Client: My target is a gammaproteobacterial tRNA/rRNA methyltransferase SpoU type domain-containing protein, possibly just one domain of it: MARPSPPRDPDRNIAPGTTPSRGSVGDANALWRYERHRRRNLMAEPGPHDVVLVLEKLKADFNVPKIFRSAEAFGARAVHMIDIGPFDPAPAKGGFKHVPARFHQQLDDCLRELLDDGYTLLAMDPFADALIGDVELPSKSAFILGHELRGLSEEVLADERVQRVRIPQWGSVDSLNVAVAASVALYEYARQHGRQQRP

My starting antibody Fv, numbered sequentially along each chain: VH: EVQLVESGGGLVKPGGSLKLSCAASGFDFDDHYMSWVRQTPEKRLEWVAMIDDDGDLTYYPDSVKGRFTISRDNAKNTLYLQMSSLRSEDTAMYYCARNTDDFAMDYWGQGTLVTVSA VL: DIQMTQSPASQSASLGESVTITCLASQTIQTFLAWYQQKPGKSPQLLIYAADYLADGVPSRFSGSGSGTKFSFKISSLQAEDFVSYYCQQTFGSPLTFGGGTKLEIK

In silico complex, binder last:
């Protein structure tokens, strides 16, 4: 089985060089796939809905590409990545090249950009009073998703500009997987804003 | 070793249709984005279409959107450009080109001439 | 759309001289700019990608520089075969627009 040719051009916005980095991904093939797909993602066009996701410092594992798959399926405009390292794009099944990824080192830069563009910031907080199904979601909704184990950062929780919403759970106190939470938020958005298409 | 050979050009009346083909060899065709670029009689270069490696995504400038359709058959190592509603300003030499990962075009075919004239 | 303004449209020079061709983008394209050479009757050939990287097999007398909106292409020590046409192209976003071209002529 032949390996893909290495990239001819360094990605000056990610990492330089003529040889793939062995960064946070576990093997050279996965890193080369990431670098190629990140470059190809520059050509991705927004989905039909105004909704965006903000991924705050998620582990660069299988949840990130799964979120891209859901974002594509629900027609999101973009996925904003806060300080997330290289991940293997293969589990996204092509979703990573279809949905614009926006990379940020600092959360506040991302939130300021979204607020300037008229977005309502909605953090997915399992302790929030408001249930997502009871909130009238604006067309420009930005859902903020926190780390799988640590949850939302203090930076998010202290930010007066950020509203918090909860996905109802009737079972034990176990939090939802972050990719599942993203999909539920996107589905509720699509339920409120997507029109039904007759076949 | 990389070769791209266009075919299907010719003379067509305004409003007509034409389908261009590009036969690719010497590289892993299904691993590359591919483009069509045209050169007008005034020697201006215009990119007119791009398709991703598996054919899921296509890209067009407004000047041809809705009239041109890029497609590929990876089993046959062939790129296509279906042109319809042709206009006199579509007269050009049409090149098939292979995209690099930064979307430059590192290999070009010899071109096929399309002339749109009453 | 990103407009690419290439100058000059034509340039005369002598063998052994150096020339510089400029492309201006209407908005930032970071470093996503390519340069092509086209000999009469032939298809374009890639010389430079990502603003300043030489394509395989391209002589070292060719160089590129720039970032953001202003980009330069330089040929040092002109050879007879260099008196042909040159084009820049932004590769930052769709549509992938070209500059208007520069024809280099021998004095």
């Amino acid at each position: 089985m032949a390996r893909p040719s290495p990239p001819r051009d360094p990605d000056r916005n990610i990492a330089p060089g003529t040889t793939p980095s062995r960064g946070s991904v576990g093997d050279a093939n996965a890193l080369w796939r990431y670098e190629r797909h990140r470059r190809r993602n520059l050509m991705a066009e927004p989905g039909p809905h105004d909704v965006v996701l903000v991924l705050e410092k998620l582990k660069a594992d299988f949840n990130v590409p799964k979120i891209f798959r859901s974002a594509e399926a629900f027609g999101a405009r973009a996925v904003h990545m806060i300080d997330i390292g290289p991940f293997d794009p293969a589990p996204a099944k092509g979703g990573f090249k279809h949905v614009p990824a926006r990379f940020h080192q600092q959360l506040d830069d991302c939130l300021r950009e979204l607020l300037d563009d008229g977005y309502t910031l909605l953090a997915m907080d399992p302790f929030a009073d408001a249930l997502i199904g009871d909130v009238e979601l604006p067309s420009k909704s930005a859902f903020i998703l926190g780390h799988e184990l640590r949850g939302l950062s203090e930076e998010v929780l202290a930010d007066e500009r950020v509203q918090r919403v909860r996905i109802p759970q009737w079972g034990s106190v176990d939090s939802l997987n972050v990719a599942v939470a993203a999909s539920v938020a996107l589905y509720e958005y699509a339920r409120q804003h997507g029109r039904q298409q007759r076949p | 070793e990389v070769q791209l050979v266009e075919s299907g050009g010719g003379l067509v009346k305004p409003g007509g249709s034409l389908k261009l083909s590009c036969a690719a060899s010497g590289f892993d065709f299904d691993d590359h984005y591919m483009s069509w670029v045209r050169q007008t009689p005034e020697k201006r270069l215009e990119w007119v279409a791009m398709i991703d490696d598996d054919g899921d995504l296509t890209y067009y400038p407004d000047s041809v959107k809705g009239r041109f359709t890029i497609s590929r058959d990876n089993a046959k190592n062939t790129l296509y450009l279906q042109m319809s509603s042709l206009r006199s300003e579509d007269t050009a030499m049409y090149y098939c080109a292979r995209n690099t990962d930064d979307f430059a075009m590192d290999y070009w075919g010899q071109g096929t001439l399309v002339t749109v004239s009453a | 759309d990103i407009q690419m303004t290439q100058s000059p449209a034509s340039q005369s020079a002598s063998l052994g001289e150096s020339v510089t061709i400029t492309c201006l983008a209407s908005q930032t394209i970071q470093t996503f700019l390519a340069w092509y050479q086209q000999k009469p009757g032939k298809s374009p050939q890639l010389l430079i990608y990502a603003a300043d990287y030489l394509a395989d097999g391209v002589p070292s007398r060719f160089s590129g520089s720039g970032s953001g909106t202003k980009f330069s292409f330089k040929i040092s020590s002109l050879q007879a075969e260099d008196f042909v046409s040159y084009y820049c192209q932004q590769t930052f976003g769709s549509p992938l627009t070209f500059g208007g071209g520069t024809k280099l002529e021998i004095k």

Consultant: Every structure and binding effect we discuss is a computational prediction, not a measurement.

Client: VH L57 rests against the target's K97 and H98, and VH D102 forms a salt bridge with its R39. How would binding shift with VH L57->E/D102->N?

Consultant: It would likely weaken sharply, and no reliable pose emerges. Asparagine cannot keep the charge pairing with R39, and glutamate puts a charge where a nonpolar contact was. Either could be responsible.

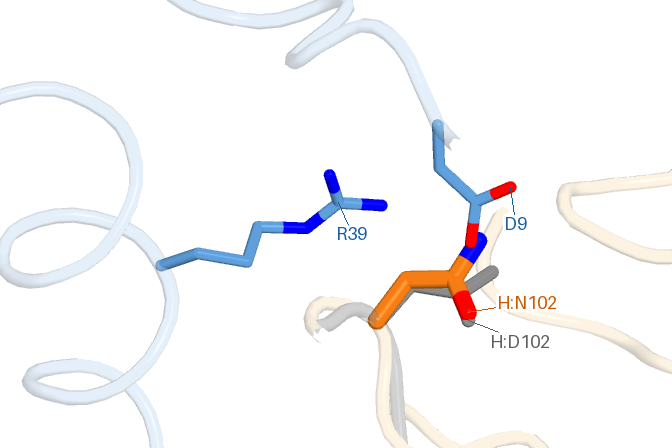
VH D102->N near the target's D9 and R39, with the old side chain gray, the new one orange and target residues blue. The close-ups each come from a single predicted structure, whose polar contacts are dashed; a bond that most other predictions lack is treated as absent in the text.

Client: I only have budget for variants that improve binding. Does VH D52->S/VL F92->W qualify? VH D52 pairs with the target's K97, and VL F92 grazes M43.

Consultant: It doesn't; predicted binding goes down, and the pose is uncertain. Serine may be too short to replace aspartate's polar contact, or tryptophan too bulky for its spot.

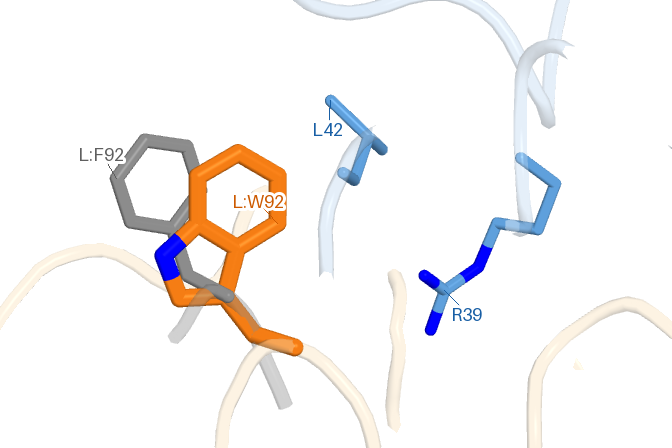
VL F92->W with the target's R39 and L42.

Client: VL F32 lies against the target's R39 and L42, while VL T91 has no stable contact. Is the binder improved by VL F32->Y/T91->G?

Consultant: It appears so in the predictions, and this becomes the parent sequence. The pose shifts, with VL Y32 against R39 and VL G91 just brushing M43. Tyrosine keeps a flat ring beside the arginine, and glycine may give CDR-L3 room to settle, but I can't divide the credit.

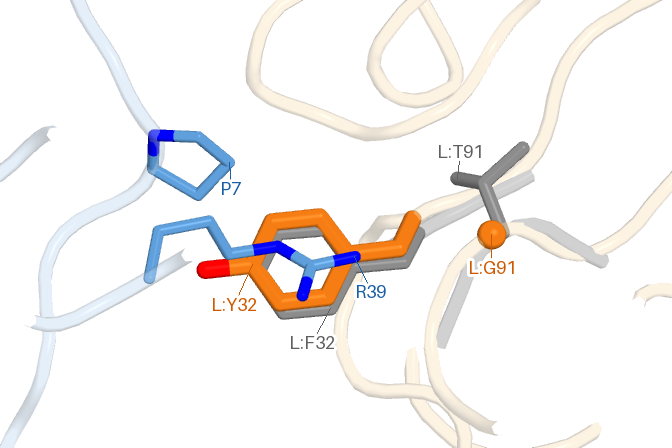
VL F32->Y/T91->G with the target's P7 and R39.

Client: In CDR-H2, VH D56 skims the target's H98, and VH L57 sits against K97 and H98. Does VH D56->Q/L57->N sacrifice binding strength?

Consultant: Yes, a great deal of predicted strength is sacrificed, and the binder finds no dependable placement. Two polar amides may leave this stretch without a nonpolar surface to set against the histidine ring.

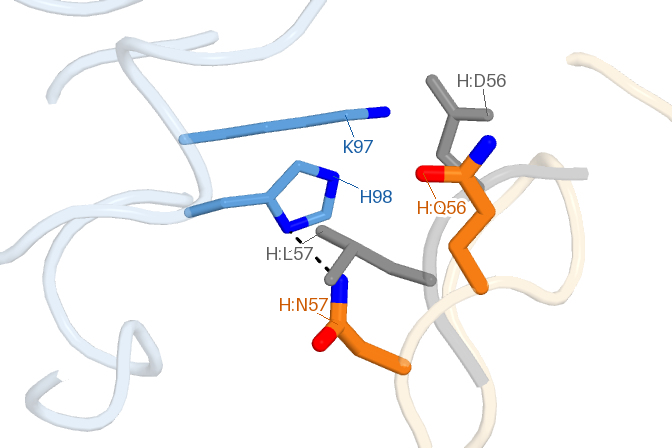
VH D56->Q/L57->N with the target's K97 and H98.

Client: How would binding shift with VH Y33->Q/VL Y32->I/G93->L? The tyrosines lie against the target's R40 and R39 respectively, and VL G93 lightly touches M43.

Consultant: It would likely fall steeply, with no clear pose. Aromatic rings make broad contacts with arginine side chains, and this design removes two. Leucine might also crowd CDR-L3.

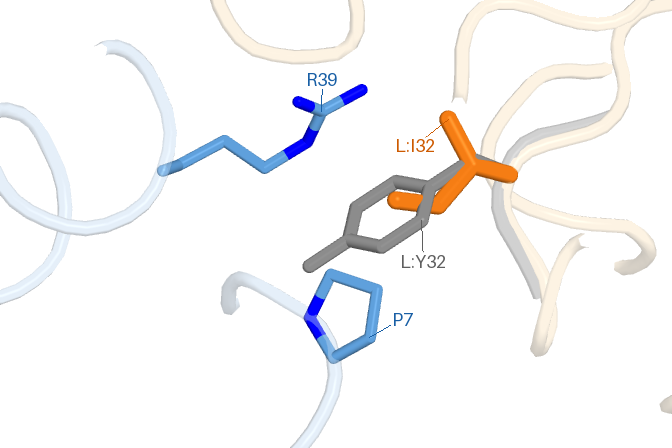
VL Y32->I with the target's P7 and R39.

Client: VH Y33 contacts the target's R40, and the framework residue VL Y49 rests on P4. Does VH Y33->N/VL Y49->E earn a place in my budget?

Consultant: It doesn't; predicted binding drops heavily, and the pose is unresolved. Neither small polar side chain offers the flat face that suits arginine or proline. Suspicion grows around losing VH Y33, though the VL edit could contribute.

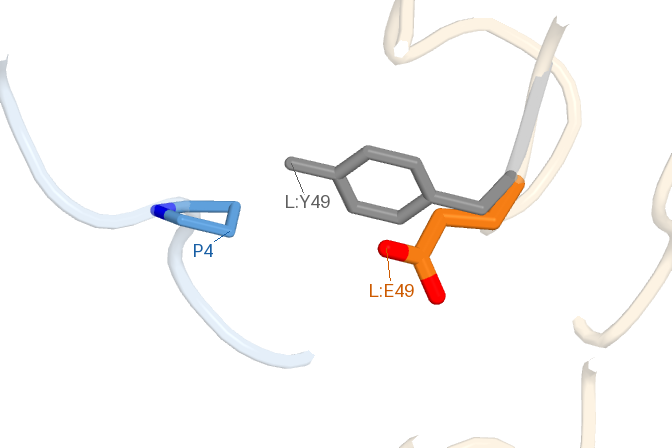
VL Y49->E with the target's P4.

Client: Neither VH N99 nor VH T100, in CDR-H3, holds a lasting contact with the target. Is the binder improved by VH N99->L/T100->N?

Consultant: It appears so; predicted binding rises, and both edits join the parent sequence. The new residues make no lasting contact either, but the pose moves and VH D102 regains its salt bridge with R39. The effect is probably indirect, perhaps through the loop's shape.

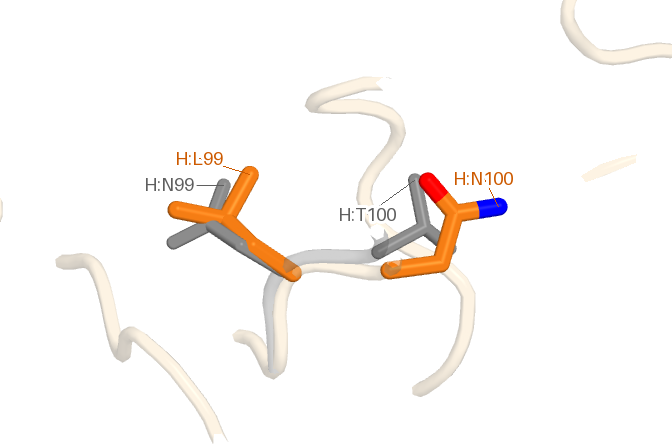
VH N99->L/T100->N, with no target residue close enough to draw.

Client: VL Y49 now has no consistent contact, and VL L96 sits against the target's M43. Does VL Y49->S/L96->F sacrifice binding strength?

Consultant: Yes, the predicted loss is large. VL F96 still meets M43 and VL S49 makes no steady contact, but the pose shifts and VL F92 loses its packing against L42. The larger ring may push the helix away, or removing the tyrosine may unsettle nearby loops.

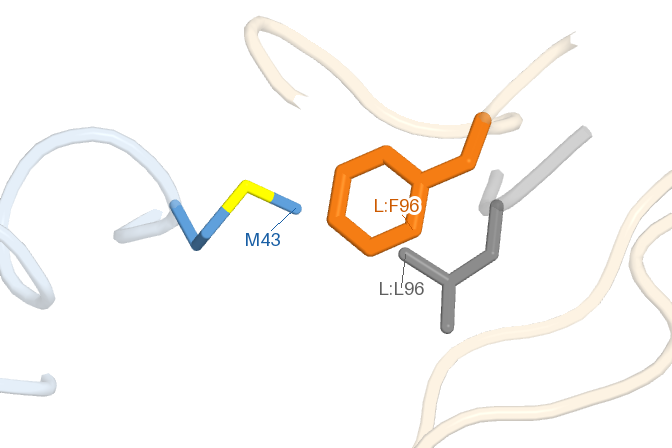
VL L96->F with the target's M43.

Client: VH Y33 leans on the target's R40, and VH Y59 on M43. How would binding shift with VH Y33->L/Y59->W?

Consultant: It would likely weaken greatly, and no trustworthy pose appears. Nonpolar character alone may not replace the ring beside R40, and tryptophan may fit poorly by M43. All three replacements of VH Y33 have fared badly, though always alongside other edits.

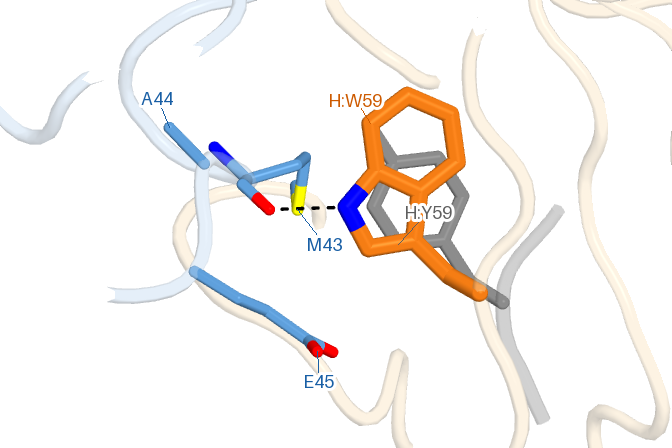
VH Y59->W with the target's M43, A44 and E45.

Client: VH D101 packs and forms a salt bridge with the target's R36. VH D102 lies against R8 and pairs with both R8 and R39. Does VH D101->F/D102->P qualify for my budget?

Consultant: It doesn't; predicted binding goes far down, without a settled pose. Removing two negative charges from among these arginines is the likely cause, and proline may also distort CDR-H3.

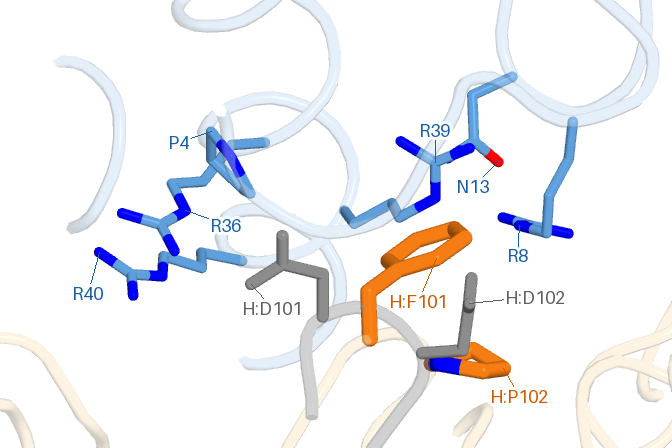
VH D101->F/D102->P with the target's P4, R8, N13, R36, R39 and R40.

Client: VH L57 contacts the target's K97 and H98, while VH D56 and VL D52 currently have no steady partner. Is the binder improved by VH D56->I/L57->A/VL D52->W?

Consultant: It appears so by prediction, making this the new parent sequence. VH I56 packs against H98, which VH A57 only grazes, and VL W52 lies on P6 and P7. As the pose shifts, VH D52 trades its K97 salt bridge for a hydrogen bond to H98. VH Y59 gains a hydrogen bond to the M43 backbone, and VH D101 gains a backbone hydrogen bond with R39.

Two idle aspartates become packing residues, which plausibly helps, since tryptophan suits proline rings and isoleucine may take over the leucine's role. No single edit can be credited, though.

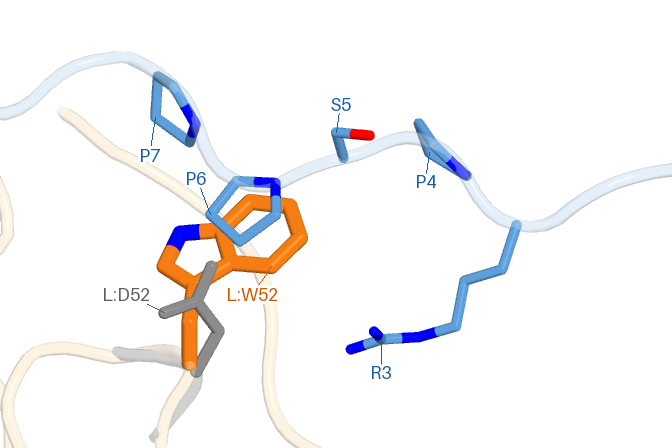
VL D52->W with the target's R3, P4, S5, P6 and P7.

Client: VH M50 rests on the target's M43, and VL F92 on L42. Does VH M50->Y/VL F92->V sacrifice binding strength?

Consultant: Yes, severely in the predictions, and the binder's placement is unclear. A rigid tyrosine may not fit where flexible methionine does, and valine may fall short of L42.

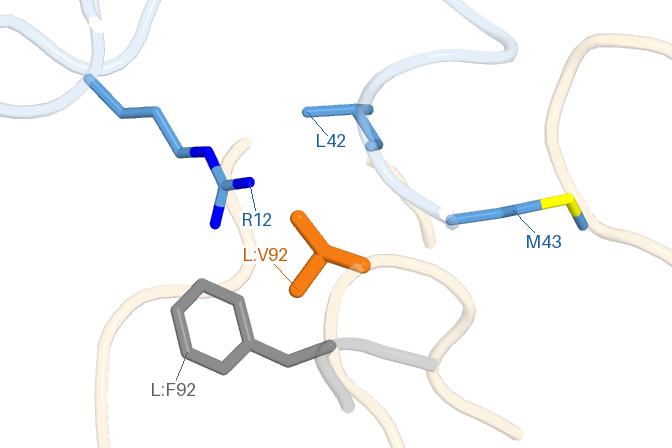
VL F92->V with the target's R12, L42 and M43.

Client: VH D52 hydrogen-bonds to the target's H98, and VH D102 now pairs with R12. VH Y59 bonds to the M43 backbone and packs against M43 and E45. How would binding shift with VH D52->L/Y59->Q/D102->W?

Consultant: It would likely become much weaker, with no credible pose. Leucine cannot make that hydrogen bond, glutamine lacks the ring, and tryptophan cannot form a salt bridge. The losses may well add up.

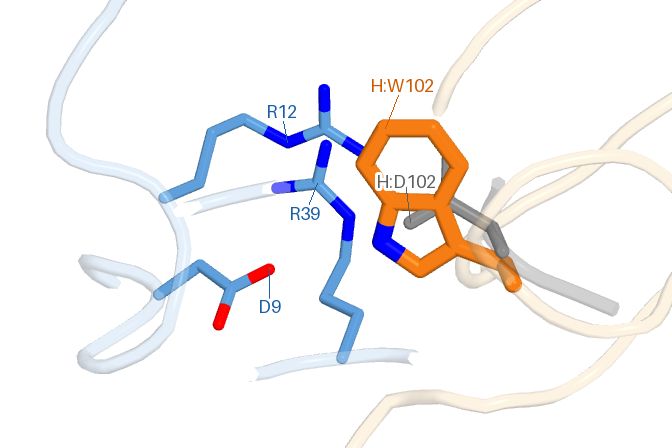
VH D102->W with the target's D9, R12 and R39.

Client: VL G91 and VL S94 each make only glancing contact with the target's M43. Is VL G91->T/S94->F worth my budget?

Consultant: It isn't; predicted binding falls a long way, and the pose is indeterminate. Such slight contacts don't explain the loss, although added bulk could crowd M43. Threonine is the original residue at VL 91, but the accompanying edit prevents a clean test of that reversal.

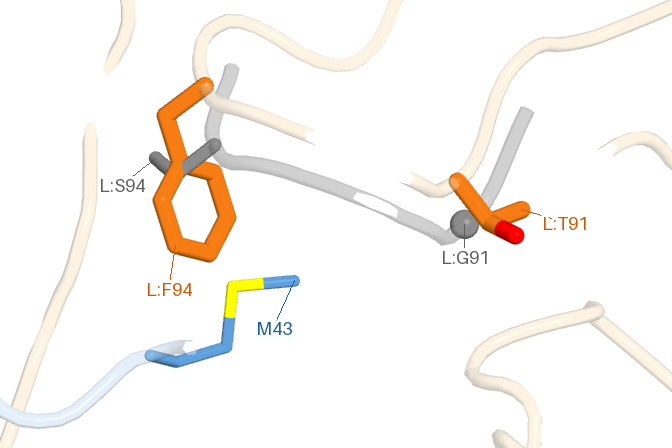
VL G91->T/S94->F with the target's M43.

Client: Which design comes out best overall?

Consultant: The one carrying VH D56->I/L57->A/N99->L/T100->N and VL F32->Y/D52->W/T91->G. It is predicted to bind far better than the start, with moderate confidence in the interface: VH: EVQLVESGGGLVKPGGSLKLSCAASGFDFDDHYMSWVRQTPEKRLEWVAMIDDDGIATYYPDSVKGRFTISRDNAKNTLYLQMSSLRSEDTAMYYCARLNDDFAMDYWGQGTLVTVSA VL: DIQMTQSPASQSASLGESVTITCLASQTIQTYLAWYQQKPGKSPQLLIYAAWYLADGVPSRFSGSGSGTKFSFKISSLQAEDFVSYYCQQGFGSPLTFGGGTKLEIK

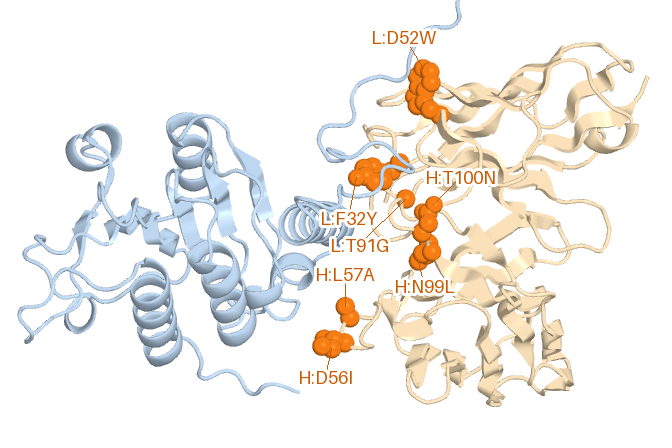
The final complex, with the target pale blue, the binder pale orange and side chains that differ from the start as orange spheres.

Client: So what does this target want from a binder?

Consultant: The predictions favor aspartates facing its basic residues: VH D31 and D101 at R36 and R40, VH D53 at R40 and K97, VH D54 at K97, and VH D102 at R12. They favor rings against the helical arginines, with VH Y33 and F103 on R40 and VL Y32 on R39.

The target's L42 and M43 appear to want closely fitted packing from VH M50, Y59 and F103 and VL Y32 and F92. At the edges, H98 takes nonpolar VH I56 and a hydrogen bond from VH D52, while the target's prolines take aromatics, VL W52 on P6 and P7 and VL Y53 on P16. Supporting positions such as VH 99 and 100 can matter without direct contact.

Since every design combines edits, the warnings are inferences. The predictions argue against neutralizing the CDR-H3 aspartates, removing the rings beside the arginines, making both VH 56 and 57 polar, or adding bulk around the target's M43.